# Side-chain chemistry of a nanobody against a molybdopterin synthase subunit

A surface that mixes acidic side chains with nonpolar and aromatic ones poses a chemical problem: a binder must cover the oily groups without leaving buried charges unpaired. The target here, the molybdopterin synthase sulfur carrier subunit from Bacteroidota, presents such a surface. No binder described here has been made or assayed; all structures and outcomes are computed.

Target sequence: MDVILFGISREIVGMKKLTISTAENIQTVGALKQWMKQKYPQIEKLNSLAVAVDSEYADDDQTLVDENEVAIIPPVSGG

Starting nanobody: EVQLVESGGGLVQPGGSLRLSCTASGMFFEILTAGWYRQAPGNQRELAATITASEKTEYADSVKGRFTISRDKNTVYLQMNSLKPEDTAVYYCHLKIFDYGRKIFDYWGQGTQVTVSS

Numbering is sequential along each chain. Each trial mutates the template, meaning the best binder so far. The starting nanobody has no reliably predicted binding position.

## Trial 1

Model output for Thr52 to Arg with Arg102 to Gly shows improved binding. A defined complex emerges, in which binder Arg52 (CDR2) forms a salt bridge with target Asp54 and lies against target Glu69. The backbone of binder Gly102 (CDR3) hydrogen-bonds to target Tyr57. Charge pairing and removal of a bulky side chain may both contribute. Both mutations enter the template.

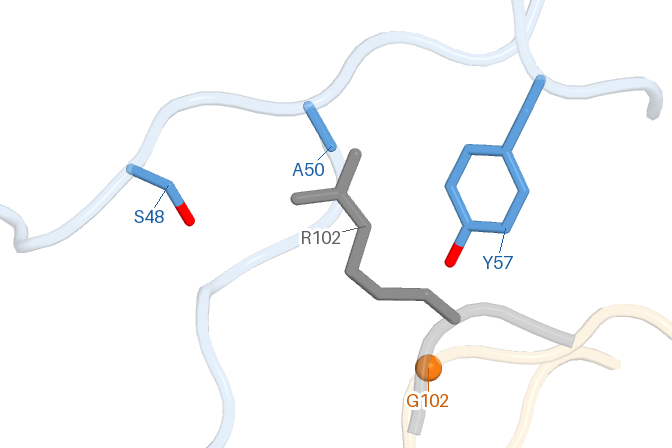
Arg102 to Gly near target Ser48, Ala50 and Tyr57, with the old side chain gray, the new one orange and target residues blue. Here and below, any dashes link polar atoms that lie close in one sampled model; only those that persist from model to model count as bonds in the text.

## Trial 2

Ile31 to Tyr, Ser54 to Glu and Gly101 to Tyr are together expected to lower affinity sharply. In the template, binder Ser54 makes backbone and side-chain hydrogen bonds with target Glu69, while binder Ile31 (CDR1) and Gly101 only graze target Phe6 and Val76, respectively. The variant cannot be placed reliably. Repulsion from Glu69 or crowding by the tyrosines could be responsible. The template stands.

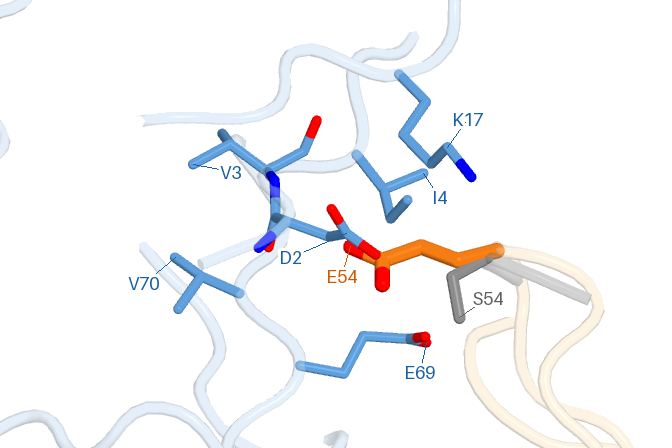
Ser54 to Glu, overlaid on the template's pose, with target Asp2, Ile4, Lys17 and Glu69.

## Trial 3

Leu32 to Tyr with Ser54 to Tyr merits a look, as it greatly impairs predicted binding. Binder Leu32 originally rests on target Phe6 and Ser55. With large rings replacing both it and the small serine, no dependable complex remains, perhaps for lack of room. Neither mutation is kept.

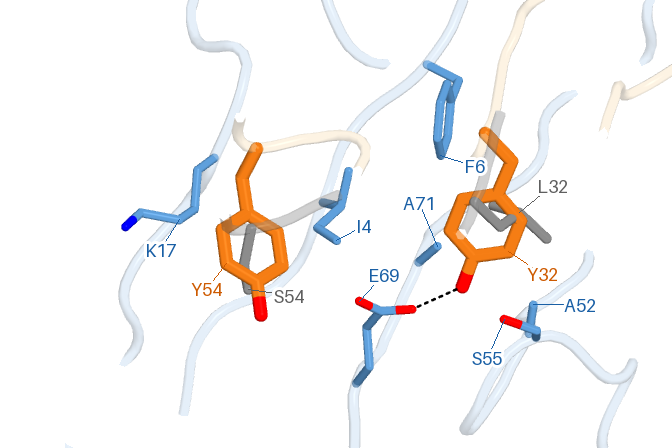
Leu32 to Tyr and Ser54 to Tyr, with target Ile4, Phe6, Ser55 and Glu69.

## Trial 4

Ser54 to Asn with Phe98 to Met appears to weaken modelled binding severely, leaving the binder's position uncertain. Binder Phe98 (CDR3) sits against target Phe6 and Ile73 in the template. Methionine lacks its flat ring, and asparagine may not reproduce the serine's hydrogen-bond geometry. Both are discarded.

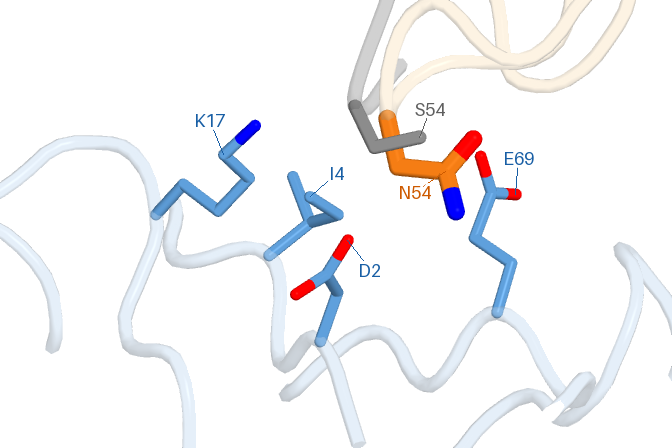
Ser54 to Asn beside target Asp2, Ile4, Lys17 and Glu69.

## Trial 5

For Lys96 to Ser with Phe98 to Trp, the model reports much poorer binding and no settled orientation. Binder Lys96 (CDR3) had touched target Ser55 and formed a salt bridge with target Glu56. Serine lacks that reach and charge, while tryptophan enlarges a ring already in contact. The template is unchanged.

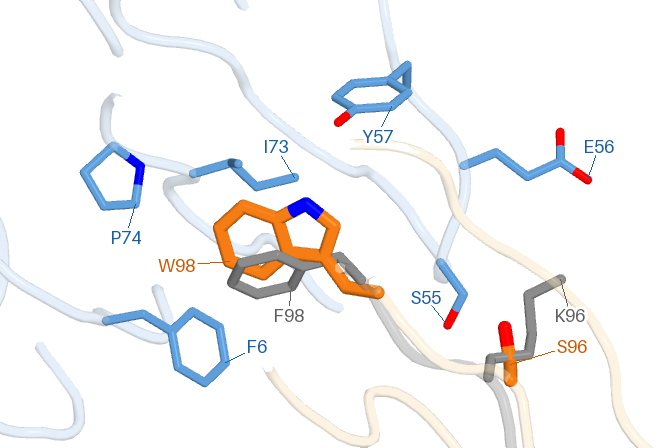
Phe98 to Trp and Lys96 to Ser, with target Phe6, Ser55, Glu56 and Ile73.

## Trial 6

Ser54 to Asn with Lys96 to Phe is expected to reduce affinity greatly. The pair alters the binder's polar links to both target Glu69 and target Glu56, and no credible complex is found. Phenylalanine cannot pair with a carboxylate, although its effect is inseparable from the asparagine's. Neither is retained.

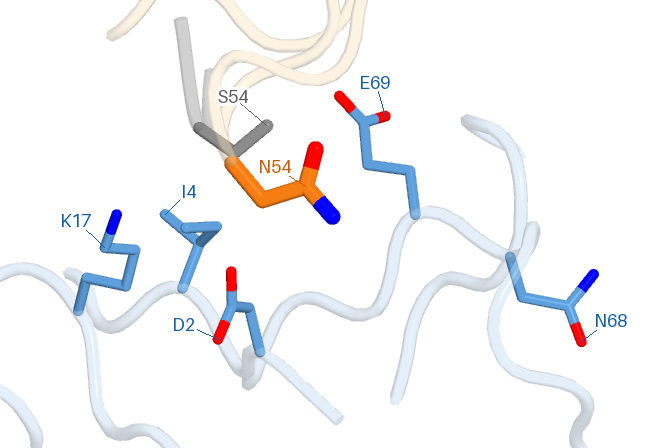
Ser54 to Asn near target Asp2, Ile4, Asn68 and Glu69.

## Trial 7

Ile31 to Asp with Phe98 to Tyr is of interest because predicted binding falls steeply. The binder again lacks a reliable placement. Aspartate puts a charge near target Phe6, and tyrosine adds a hydroxyl to the ring contacting target Phe6 and Ile73. Either could be costly to bury. Both are dropped.

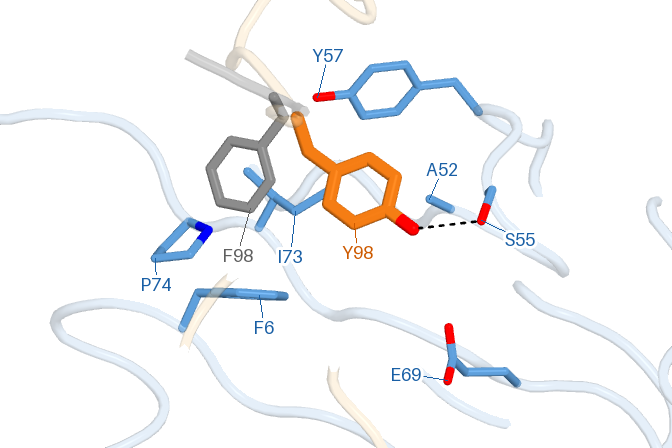
Phe98 to Tyr among target Phe6, Tyr57, Ile73 and Pro74.

## Trial 8

Lys96 to Arg with Lys103 to Ile appears to improve modelled binding. Binder Arg96 still touches target Ser55 and now hydrogen-bonds to its backbone, though the salt bridge to target Glu56 disappears. Binder position 103, formerly only brushing target Tyr57, gains a backbone hydrogen bond to it. These bonds may outweigh the lost bridge and a lost contact between binder Tyr100 and target Pro74. Both mutations join the template.

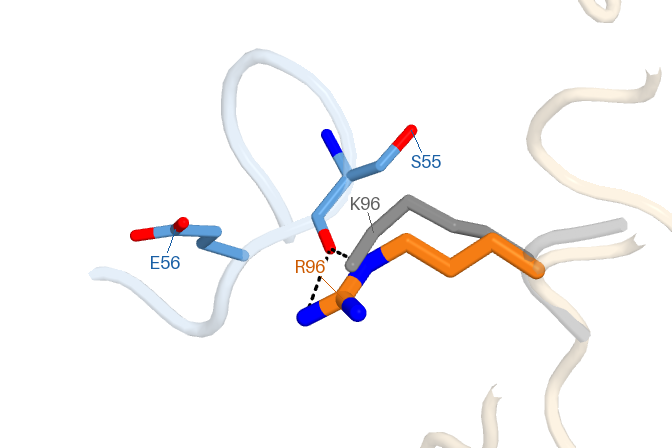
Lys96 to Arg beside target Ser55 and Glu56.

## Trial 9

The calculation for Phe98 to Trp with Tyr100 to Phe gives far weaker binding. Binder Phe98 covers target Phe6, Ile73 and Pro74; tryptophan keeps Ile73 but trades the others for target Ala50 and Tyr57. Binder position 100 also loses its hold on target Val76. The larger ring seems to fit the patch differently, and the template stays.

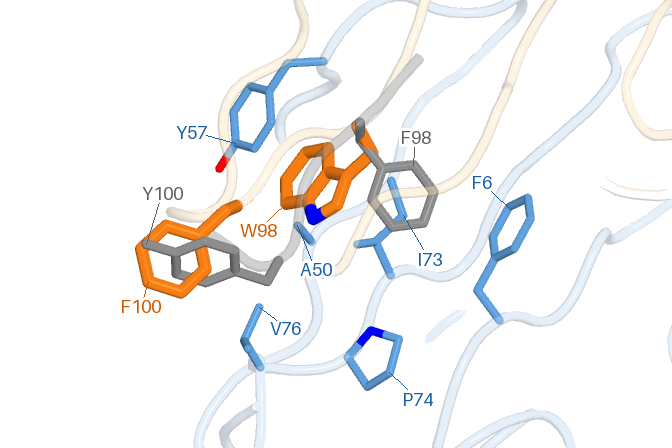
Phe98 to Trp and Tyr100 to Phe, with target Phe6, Ala50, Tyr57, Ile73, Pro74 and Val76.

## Trial 10

Ser54 to Asp with Phe98 to Leu is expected to lower affinity. Binder Asp54 keeps the backbone bond to target Glu69 and touches target Ile4, but loses the side-chain bond and brings a like charge close to Glu69. Binder Leu98 reaches only target Ile73. Binder Arg52 loses its salt bridge, and binder Ala53 leaves target Ile4. New contacts from binder Phe29 to target Phe6, Gly7 and Val76 apparently do not compensate. The pair is set aside.

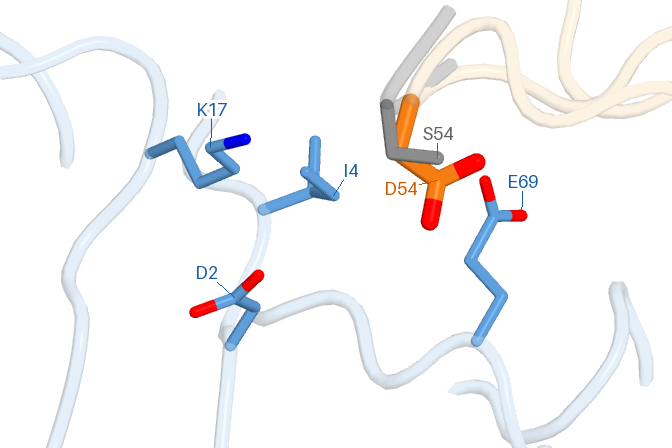
Ser54 to Asp near target Asp2, Ile4, Lys17 and Glu69.

## Trial 11

Glu55 to Asp with Ile104 to Val deserves attention, since computed binding drops markedly. Binder Glu55 has no persistent target contact, whereas binder Ile104 (CDR3) lies against target Glu56, Tyr57 and Ile73 and bonds to Tyr57 through its backbone. The variant has no well-defined placement. Shortening Ile104 is the likelier cause, but is not tested alone. Neither mutation is adopted.

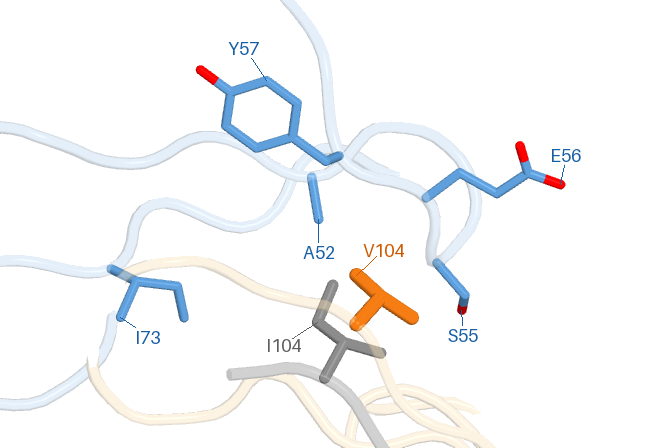
Ile104 to Val among target Ala52, Ser55, Glu56, Tyr57 and Ile73.

## Trial 12

Phe28 to His with Arg52 to Leu appears to impair predicted binding. Binder position 28 makes no lasting contact in either form. Binder Leu52 still touches target Glu69 but cannot form the salt bridge to target Asp54, suggesting that charge matters here. The template is retained.

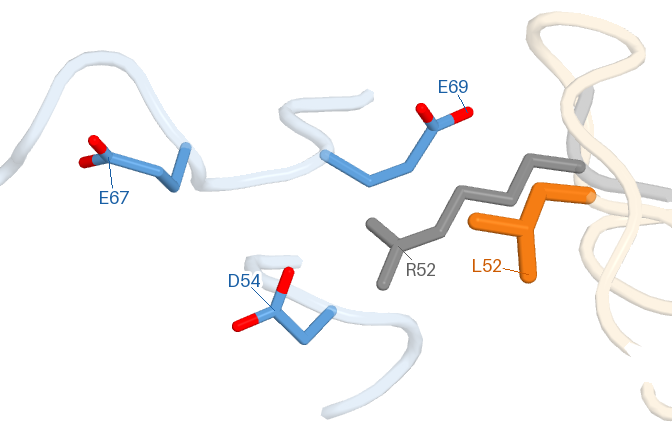
Arg52 to Leu facing target Asp54, Glu67 and Glu69.

## Trial 13

Model output for Phe98 to Leu with Gly102 to Leu indicates a large loss of binding, with no trustworthy complex. Leucine at binder position 98 still allowed a complex in trial 10. This casts some suspicion on position 102, where a side chain could disturb the backbone bond to target Tyr57. Both are discarded.

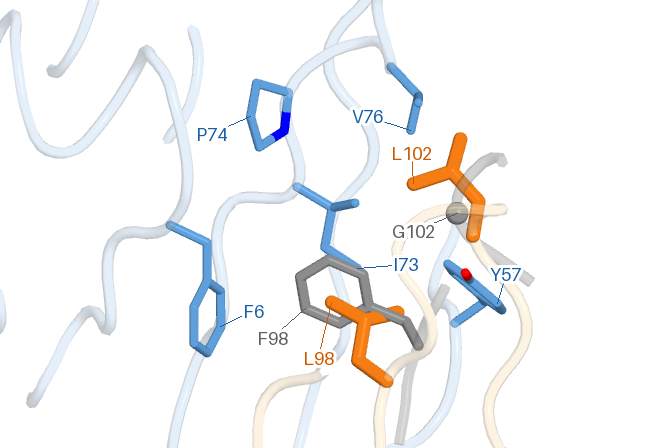
Gly102 to Leu and Phe98 to Leu, with target Phe6, Tyr57, Ile73, Pro74 and Val76.

## Trial 14

Lys56 to Arg with Gly101 to Arg is expected to raise affinity. Binder Lys56 (CDR2) only skims target Asp2, but arginine forms a salt bridge with target Glu69 and a hydrogen bond to the backbone of target Glu67. Its guanidinium group can serve several acceptors at once. Binder position 101 remains marginal against target Val76, so Arg56 is the more plausible contributor. Both are carried forward.

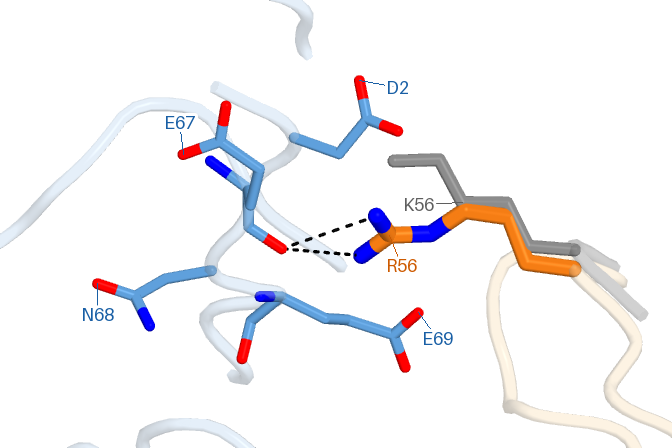
Lys56 to Arg near target Asp2, Glu67, Asn68 and Glu69.

## Trial 15

Glu30 to Asp, Arg56 to Ala and Arg96 to Lys bear examining, as together they strongly impair predicted binding. Binder position 30 still touches target Phe6, but binder Ala56 loses both of the arginine's polar links. Binder Lys96 regains the bridge to target Glu56 while giving up the bond to target Ser55. A backbone bond to target Tyr57 shifts from binder Ile104 to Ile103. The missing arginines probably account for much of the decline, and the template stands.

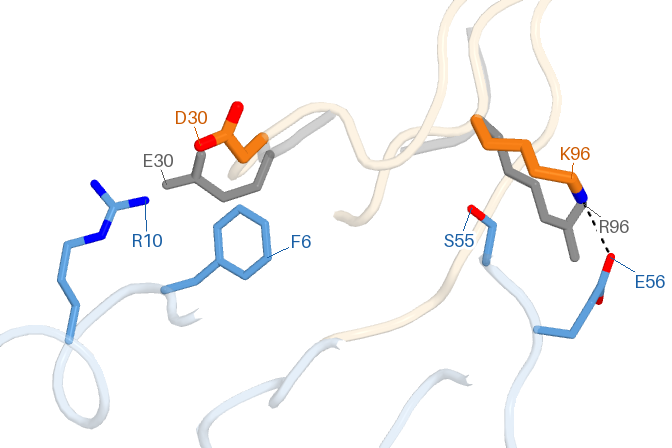
Arg96 to Lys and Glu30 to Asp, with target Phe6, Arg10, Ser55 and Glu56.

## Trial 16

Phe28 to Tyr, Thr33 to Asn and Phe105 to Leu appear to improve computed binding. Binder Tyr28 newly grazes target Phe6 and Gly7, binder position 33 loses its hydrogen bond to target Ser55, and binder position 105 has no steady contact before or after. Elsewhere, binder Ser54 gains contact with target Asp2, and binder Ile104 with target Glu56. These contacts do not clearly explain the gain. All three mutations are kept.

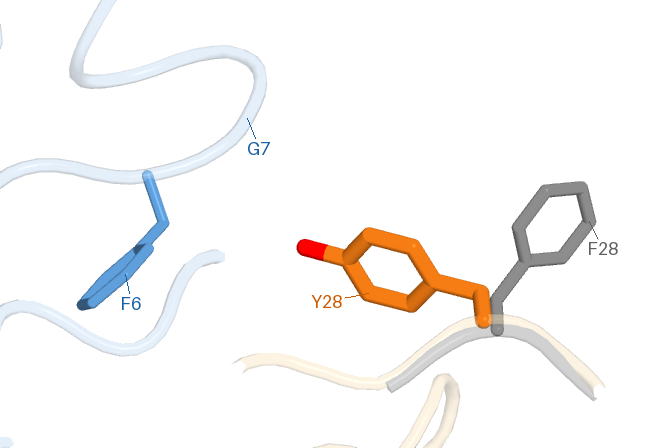
Phe28 to Tyr beside target Phe6 and Gly7.

## The resulting design and the target's preferences

Trial 16 gives the best design overall, with a confidently modelled interface and far better predicted binding than the start.

Final nanobody: EVQLVESGGGLVQPGGSLRLSCTASGMYFEILNAGWYRQAPGNQRELAATIRASERTEYADSVKGRFTISRDKNTVYLQMNSLKPEDTAVYYCHLRIFDYRGIILDYWGQGTQVTVSS

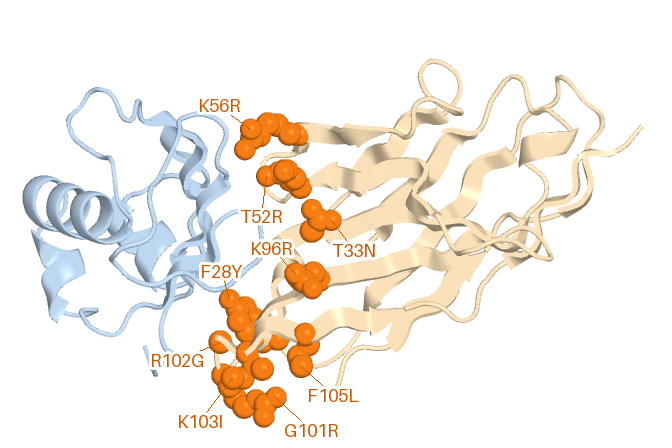
The final complex, with the target pale blue, the binder pale orange and side chains that differ from the start as orange spheres.

The predictions favor positive charge facing the target's acidic residues. Binder Arg52 pairs with target Asp54, and binder Arg56 with target Asp2 and Glu69. Between the arginines, the small binder residues Ala53 and Ser54 hydrogen-bond to Glu69.

In CDR3, the predictions favor Phe98 on target Phe6, Ile73 and Pro74, and Arg96 at the backbone of target Ser55. They also favor Gly102 and Ile104, whose backbones bond to target Tyr57, with the isoleucine side chain reaching target Ile73. In CDR1, Glu30 and Leu32 cover target Phe6 and Ser55, respectively.

Because mutations always come in groups, the individual preferences are inferences. With that caveat, the predictions argue against acidic or larger residues at binder position 54, removing the charge at 52, 56 or 96, replacing Phe98, enlarging Gly102 and shortening Ile104.